Interviewer: The target is a thioredoxin domain-containing protein from Ignicoccus, with this sequence: MITSYEEFEEKIKEGVSVVVFTAEWVPASKRLVEKLVEYLENFKVKVIEVDVAMAPRVMSEERVFIIPTVKVYLNGKVVITQEDTTGNVAVDAEHLRRALKEVMKRKGVPLR

The starting nanobody is: EVQLVESGGGLVQAGGSLRLSCVASGIIISRNEIAWYRQPPGNERDWVATIYGNLRIYADSVKGRFTVSRDNAKNTLYLQMNSLEPEDTATYYCWDRNNNIWGQGTLVTVSS

Computed backbone of the complex, before any changes:
């Protein structure tokens, strides 16, 4: 469980990190974490949950204003931001997966 | 016939703003996954942003500066580009993923 910005920075520092900003009052945001773990299980990525009630400074420093938001980091630098939901977390996860593949292919970063 | 027509490109000074339009015919644009791509001179096409329903996904290079939106009554997608930089110089295309149809493109030139 992430509670500080320093802990967050350390967790995203190396490799590909798929960070989901969640809240208990937005249940779909918690389900999106589960779908991303499932849909990305064969990729060499970390799926990281940031519950904004537990880590409000991470939310503010990363300028997250919408729940859910997914940010993908490559070696600590954001490369994709996905905001909001279609109303279907499986569709949301598939869109994130496609964007991830395209961006990492463009950057020459293997996902497997 | 499905057609996408981009417009609104032109010459703009660094720091300026520009709004591109993508007018669709033969589809109902709100039902499809539509993306903006750009092709800088001498380079390959590069993904910029995607819109599907309420979901918005942005590449890192444009997040915070570009906003994608849709006007369903006009069957038109917009790309609002703020804080433009010379690196944003490119031909901008909209793409309908569902039908795999590209527009003809609109050129944006950002001078320093």
């Amino acid at each position: 469980m992430i509670t500080s910005y320093e802990e967050f920075e350390e967790k995203i520092k190396e490799g590909v990190s798929v960070v989901v900003f969640t809240a208990e009052w937005v249940p779909a945001s918690k389900r999106l974490v589960e779908k991303l773990v499932e849909y990305l299980e064969n990729f060499k990525v970390k799926v990281i949950e940031v519950d904004v009630a537990m880590a409000p400074r991470v939310m503010s420093e990363e300028r997250v204003f919408i729940i859910p938001t997914v940010k993908v980091y490559l070696n600590g630098k954001v490369v994709i931001t996905q905001e909001d939901t279609t109303g279907n977390v499986a569709v949301d996860a598939e869109h994130l997966r496609r964007a991830l593949k395209e961006v990492m292919k463009r950057k020459g970063v293997p996902l497997r | 016939e499905v057609q996408l027509v981009e417009s609104g490109g032109g010459l703009v000074q660094a720091g300026g703003s520009l709004r591109l339009s993508c007018v669709a015919s033969g589809i109902i644009i709100s039902r499809n996954e539509i993306a903006w791509y750009r092709q800088p001179p001498g380079n390959e096409r590069d993904w910029v942003a995607t819109i599907y329903g309420n979901l918005r996904i942005y590449a890192d290079s444009v997040k915070g500066r570009f906003t994608v939106s849709r006007d369903n009554a006009k069957n038109t997608l917009y790309l609002q580009m703020n804080s433009l930089e010379p690196e944003d110089t490119a031909t901008y295309y909209c793409w309908d993923r569902n039908n795999n149809i590209w527009g003809q493109g609109t050129l944006v030139t950002v001078s320093s």

Designer: Every structure and outcome here is predicted by computation, not measured.

Interviewer: Numbering sequentially along each chain, the first round makes L55→I, R56→H and Y58→I in the binder's CDR2. What do the original residues touch?

Designer: L55 rests against target Q82, T85, T86 and H95, while R56 and Y58 form backbone hydrogen bonds with target E83 and T81. With the substitutions, predicted affinity is far lower, and no reliable pose emerges. Their effects can't be separated, and the starting design stays.

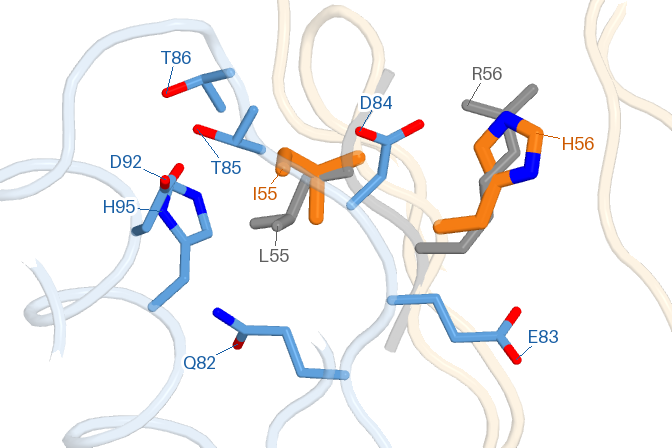
L55→I and R56→H overlaid on the earlier pose near target Q82, E83 and H95, with old side chains gray, new ones orange and target residues blue. Each close-up shows one of several predicted models, with close polar atoms joined by dashes; the text follows the consensus of the predictions, so the two can differ.

Interviewer: What about I57→Q, also in CDR2?

Designer: I57 lies against target Q82, on a strand, and H95, on a helix. The modelled interface improves, so this becomes the best design so far. Glutamine keeps both contacts and adds hydrogen bonds to Q82 and the backbone of H95, suggesting that its amide satisfies polar groups that isoleucine could only cover. Elsewhere, binder L55 trades target H95 for D92, and binder W47 loses target A99.

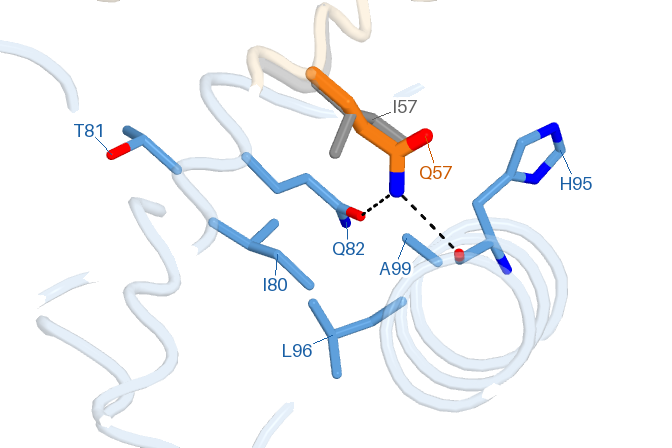
I57→Q beside target Q82, H95 and A99.

Interviewer: Next come L55→P and R56→Y, with R97→H in CDR3.

Designer: L55 touches target Q82, T85, T86 and D92, R56 pairs with the target backbone at E83, and R97 sits against the like-charged target R98. The modelled interaction gets much weaker, with no dependable placement of the binder. Proline may distort the backbone beside the paired stretch, though any of the three could be responsible.

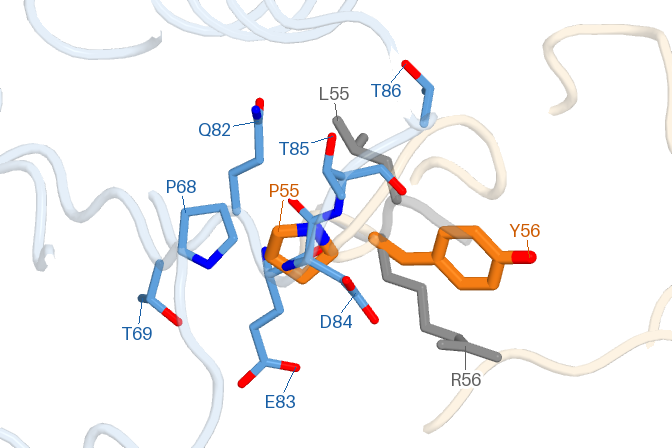
L55→P and R56→Y overlaid on the earlier pose near target Q82, E83 and T86.

Interviewer: How does Y52→H fare in CDR2?

Designer: Y52 contacts target T86, V91 and H95. Predicted affinity is higher with histidine, which is carried forward alongside Q57. It gives up V91, keeps the other two and hydrogen-bonds to H95, while binder E33 loses its own hydrogen bond to that residue. Binder L55 regains target H95 and adds a backbone bond to target T85. A smaller ring with polar nitrogens seems to suit this spot.

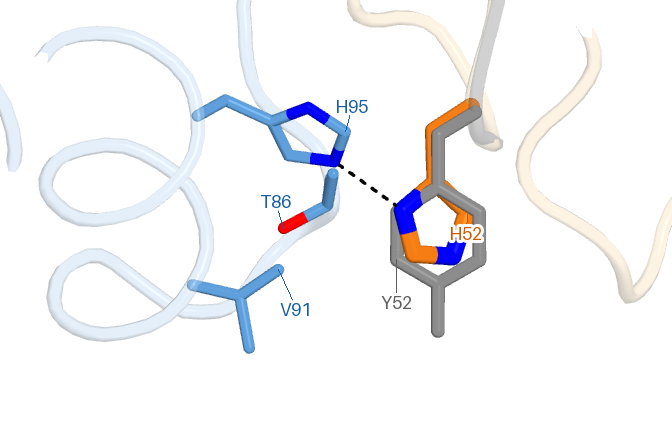
Y52→H beside target T86, V91 and H95.

Interviewer: And I34→M in CDR1, together with G53→K and R56→K in CDR2?

Designer: Neither I34 nor G53 has a steady target contact, and R56 has its backbone bond to target E83. The combination is superior by the score, so all three join the best design so far. K53 now reaches target T86, K56 keeps the backbone bond, and M34 makes no lasting contact. The added contact could explain the gain, but no single substitution can take the credit.

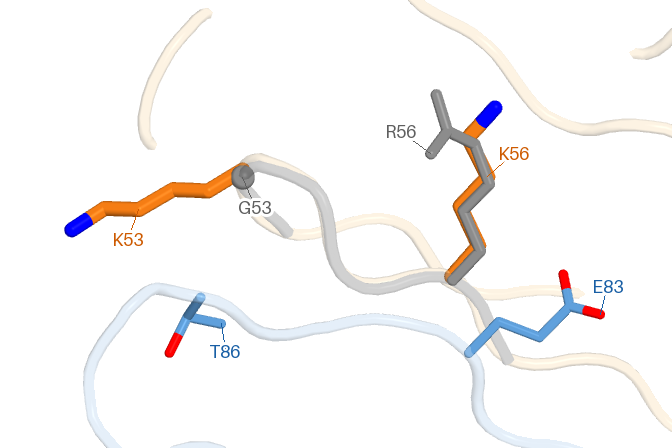
R56→K and G53→K beside target E83 and T86.

Interviewer: What happens with L55→I, K56→R and Q57→T?

Designer: L55 nestles among five target residues, K56 pairs with target E83, and Q57 hydrogen-bonds to target Q82 and H95. The modelled interface deteriorates sharply, leaving no trustworthy pose. Arginine was tolerated at 56 earlier, so suspicion falls on the other two. Threonine is probably too short for glutamine's bonds, and isoleucine branches closer to the backbone than leucine does.

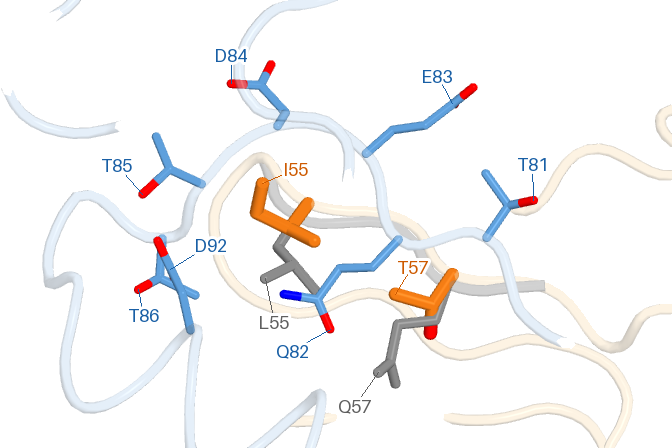
L55→I and Q57→T overlaid on the earlier pose near target Q82, T85 and D92.

Interviewer: The next round combines K53→Y, L55→I and A59→G, all in CDR2.

Designer: K53 touches target T86, L55 occupies its usual site, and A59 only grazes target V79. Predicted affinity is much lower. The binder adopts a different pose, with Y53 on target H95, I55 against target I80, Q82, H95, L96 and A99, and G59 without a steady partner. Every variant so far with L55→I has fared badly, which hints that shape matters there, although it has never come alone.

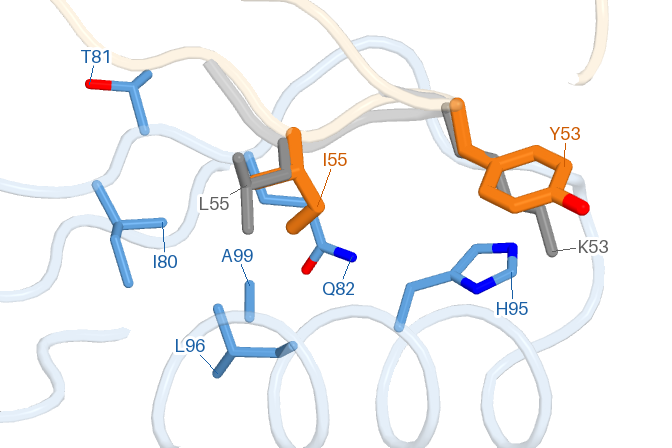
L55→I and K53→Y near target I80, Q82 and H95, with the old binder overlaid on the new pose.

Interviewer: What does K56→Q do by itself?

Designer: K56 holds target E83 backbone to backbone, a bond glutamine could make too. Yet the modelled interaction becomes far weaker, and the binder has no convincing placement. Since both lysine and arginine are accommodated, positive charge near the acidic E83 may matter, even without a predicted salt bridge from this position.

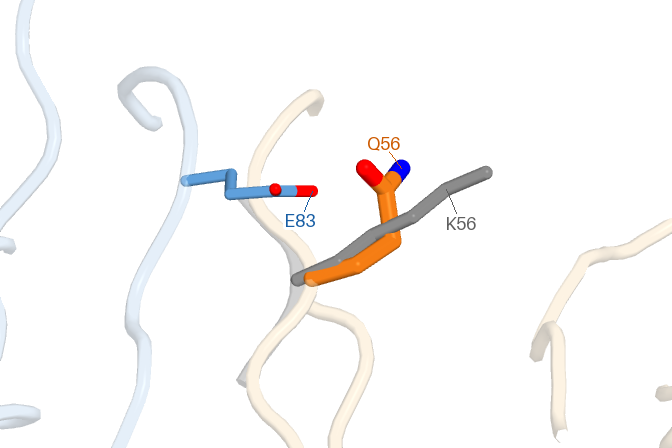
K56→Q overlaid on the earlier pose beside target E83.

Interviewer: And T50→V, in CDR2?

Designer: T50 just brushes target H95. Valine is inferior by the score, so threonine stays. V50 brushes H95 in the same way, and binder R45 gains a hydrogen bond, involving backbone, with target R106. The swap replaces a hydroxyl with a methyl, but the contacts don't explain the decline.

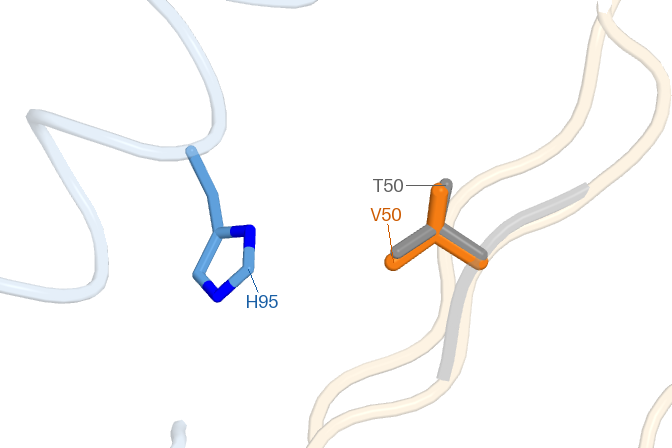
T50→V beside target H95.

Interviewer: What comes of Y58→T?

Designer: Y58 pairs its backbone with that of target T81. Predicted affinity is lower with threonine, although that hydrogen bond survives. The aromatic ring may help support this stretch of the binder, but the contacts themselves show no cause.

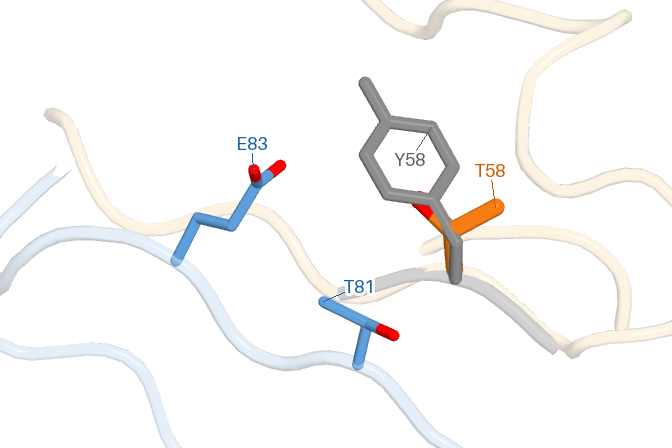
Y58→T beside target T81 and E83.

Interviewer: How about N54→Y, in the same loop?

Designer: N54 leans on D84 in a target loop. With tyrosine the modelled interface deteriorates greatly, and the pose becomes uncertain. The large ring may crowd the target loop, or CDR2 may need a turn geometry that asparagine adopts more easily.

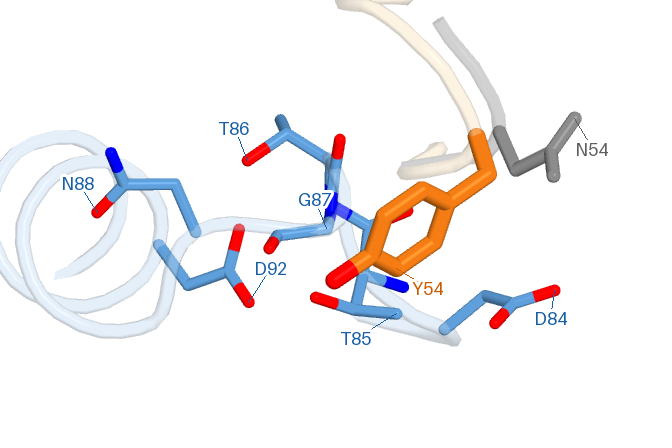
N54→Y overlaid on the earlier pose near target D84, T85 and T86.

Interviewer: Position 52 changes again, with H52→F.

Designer: H52 touches target T86 and hydrogen-bonds to target H95. Phenylalanine is far inferior by the score. It holds no steady target contact, and binder E33 and L55 both lose H95 as well. Histidine and tyrosine each carry a polar group that phenylalanine lacks, so a ring alone appears insufficient here.

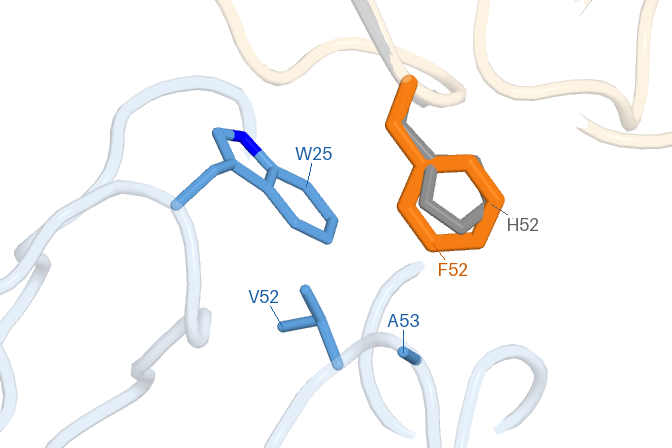
H52→F with target W25, V52 and A53, the old binder overlaid on the new pose.

Interviewer: What about L55→N, K56→T and R97→W together?

Designer: L55 lies between the target's T85–T86 loop and its helix, K56 pairs with target E83, and R97 meets target R98. Predicted affinity is far lower, with no credible pose. Losing leucine's nonpolar bulk or the charge at 56 would fit earlier rounds, while tryptophan's share is unknown.

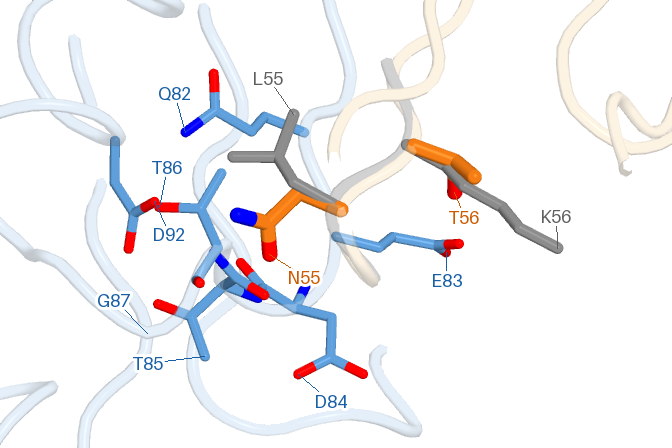
L55→N and K56→T overlaid on the earlier pose near target Q82, E83 and D92.

Interviewer: Then E33→Q in CDR1, with T50→I and R97→A?

Designer: E33 touches target H95 and forms a salt bridge with target R98. T50 skims H95, and R97 sits close to R98. The modelled interaction gets much weaker, and no pose is well supported. Removing R97 should ease charge repulsion, but any benefit may be outweighed by the lost salt bridge or the bulkier residue at 50.

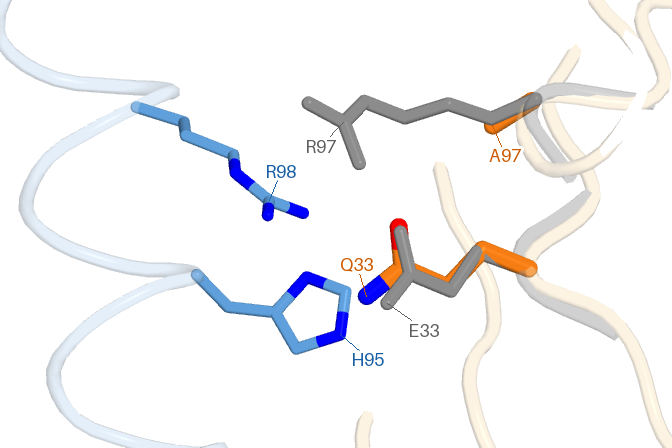
E33→Q and R97→A overlaid on the earlier pose near target H95 and R98.

Interviewer: What does L55→H do alone?

Designer: Leucine contacts target Q82, T85, T86, D92 and H95. Histidine makes predicted affinity much lower, even though it keeps all five contacts and adds hydrogen bonds to Q82 and H95. The contacts don't account for that. Perhaps burying a polar ring costs more in lost interactions with water than the new bonds repay.

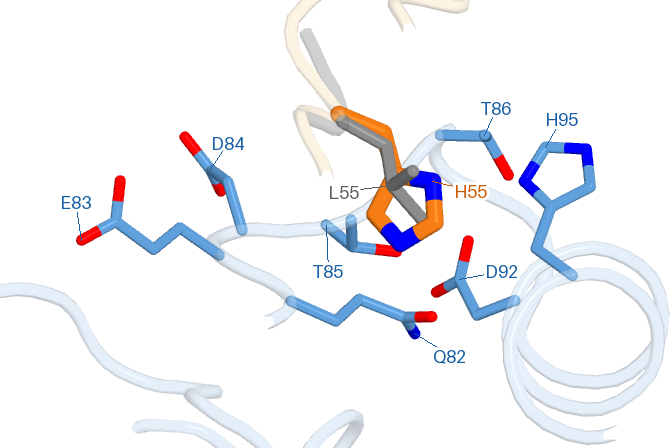
L55→H among target Q82, T85, T86, D92 and H95.

Interviewer: And E33→Y, Y58→M and R97→H?

Designer: E33 bridges to target R98, Y58 pairs with target T81, and R97 also lies against R98. The modelled interface deteriorates severely, and the binder can't be placed reliably. Tyrosine can't form the salt bridge, and position 58 again loses its ring. Either could contribute, as could the change at 97.

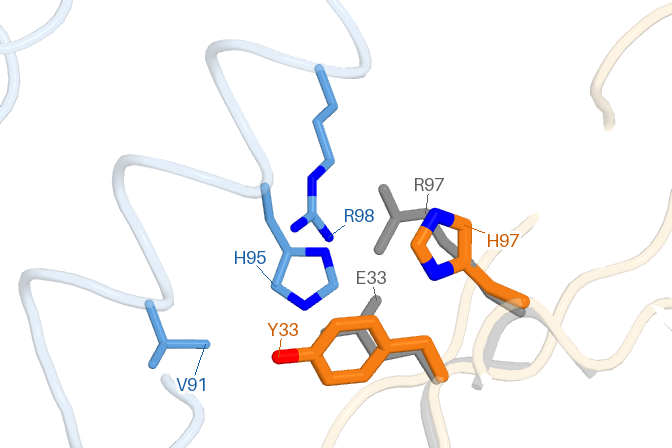
E33→Y and R97→H overlaid on the earlier pose near target V91, H95 and R98.

Interviewer: How does L55→Y compare?

Designer: It replaces the same leucine, enclosed by target Q82, T85, T86, D92 and H95. The modelled interaction is far weaker, without a dependable pose. Tyrosine is probably too large for a space that leucine fits.

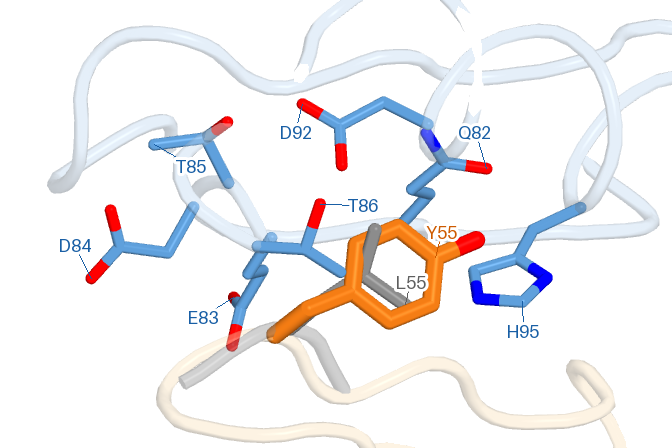
L55→Y near target Q82, T85, T86, D92 and H95.

Interviewer: Which design is best overall?

Designer: The one from the fifth round, carrying I34→M, Y52→H, G53→K, R56→K and I57→Q. Its predicted affinity is far higher than the starting nanobody's, and its interface is modelled with confidence.

Its sequence is: EVQLVESGGGLVQAGGSLRLSCVASGIIISRNEMAWYRQPPGNERDWVATIHKNLKQYADSVKGRFTVSRDNAKNTLYLQMNSLEPEDTATYYCWDRNNNIWGQGTLVTVSS

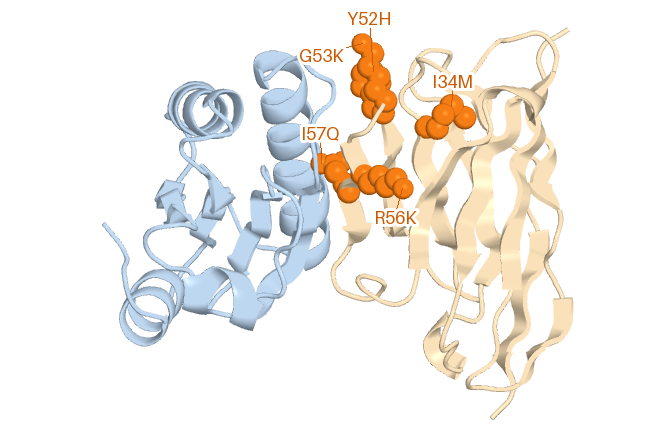
The whole final complex, with the target pale blue, the binder pale orange and side chains that differ from the start as orange spheres.

Interviewer: So what does this target want from a binder?

Designer: The predictions favor a binder that runs along the target's strand, with binder positions 56, 58 and 60 bonding to the backbone of target E83, T81 and V79. Side chains still count there, with a positive residue preferred at 56 and tyrosine over threonine at 58. Around target H95, they favor a hydrogen-bonding histidine at binder position 52, glutamine at 57 and leucine at 55, with asparagine at 54 against the neighboring target loop.

The modelled interface also keeps binder E33 paired with target R98. From the framework, Y37 bonds to target E102, W47 covers target I80 and V103, E44 and D46 form salt bridges with target R106, and K63 forms one with target E83. Those framework residues are never varied, and E33 never alone, so their importance is inferred mainly from contacts.

The predictions disfavor histidine or tyrosine at binder position 55, tyrosine at 54, phenylalanine at 52, neutral glutamine at 56 and valine at 50. Extra hydrogen bonds accompany higher predicted affinity at 52 and 57, but at 55 the nonpolar leucine is preferred without any from its side chain.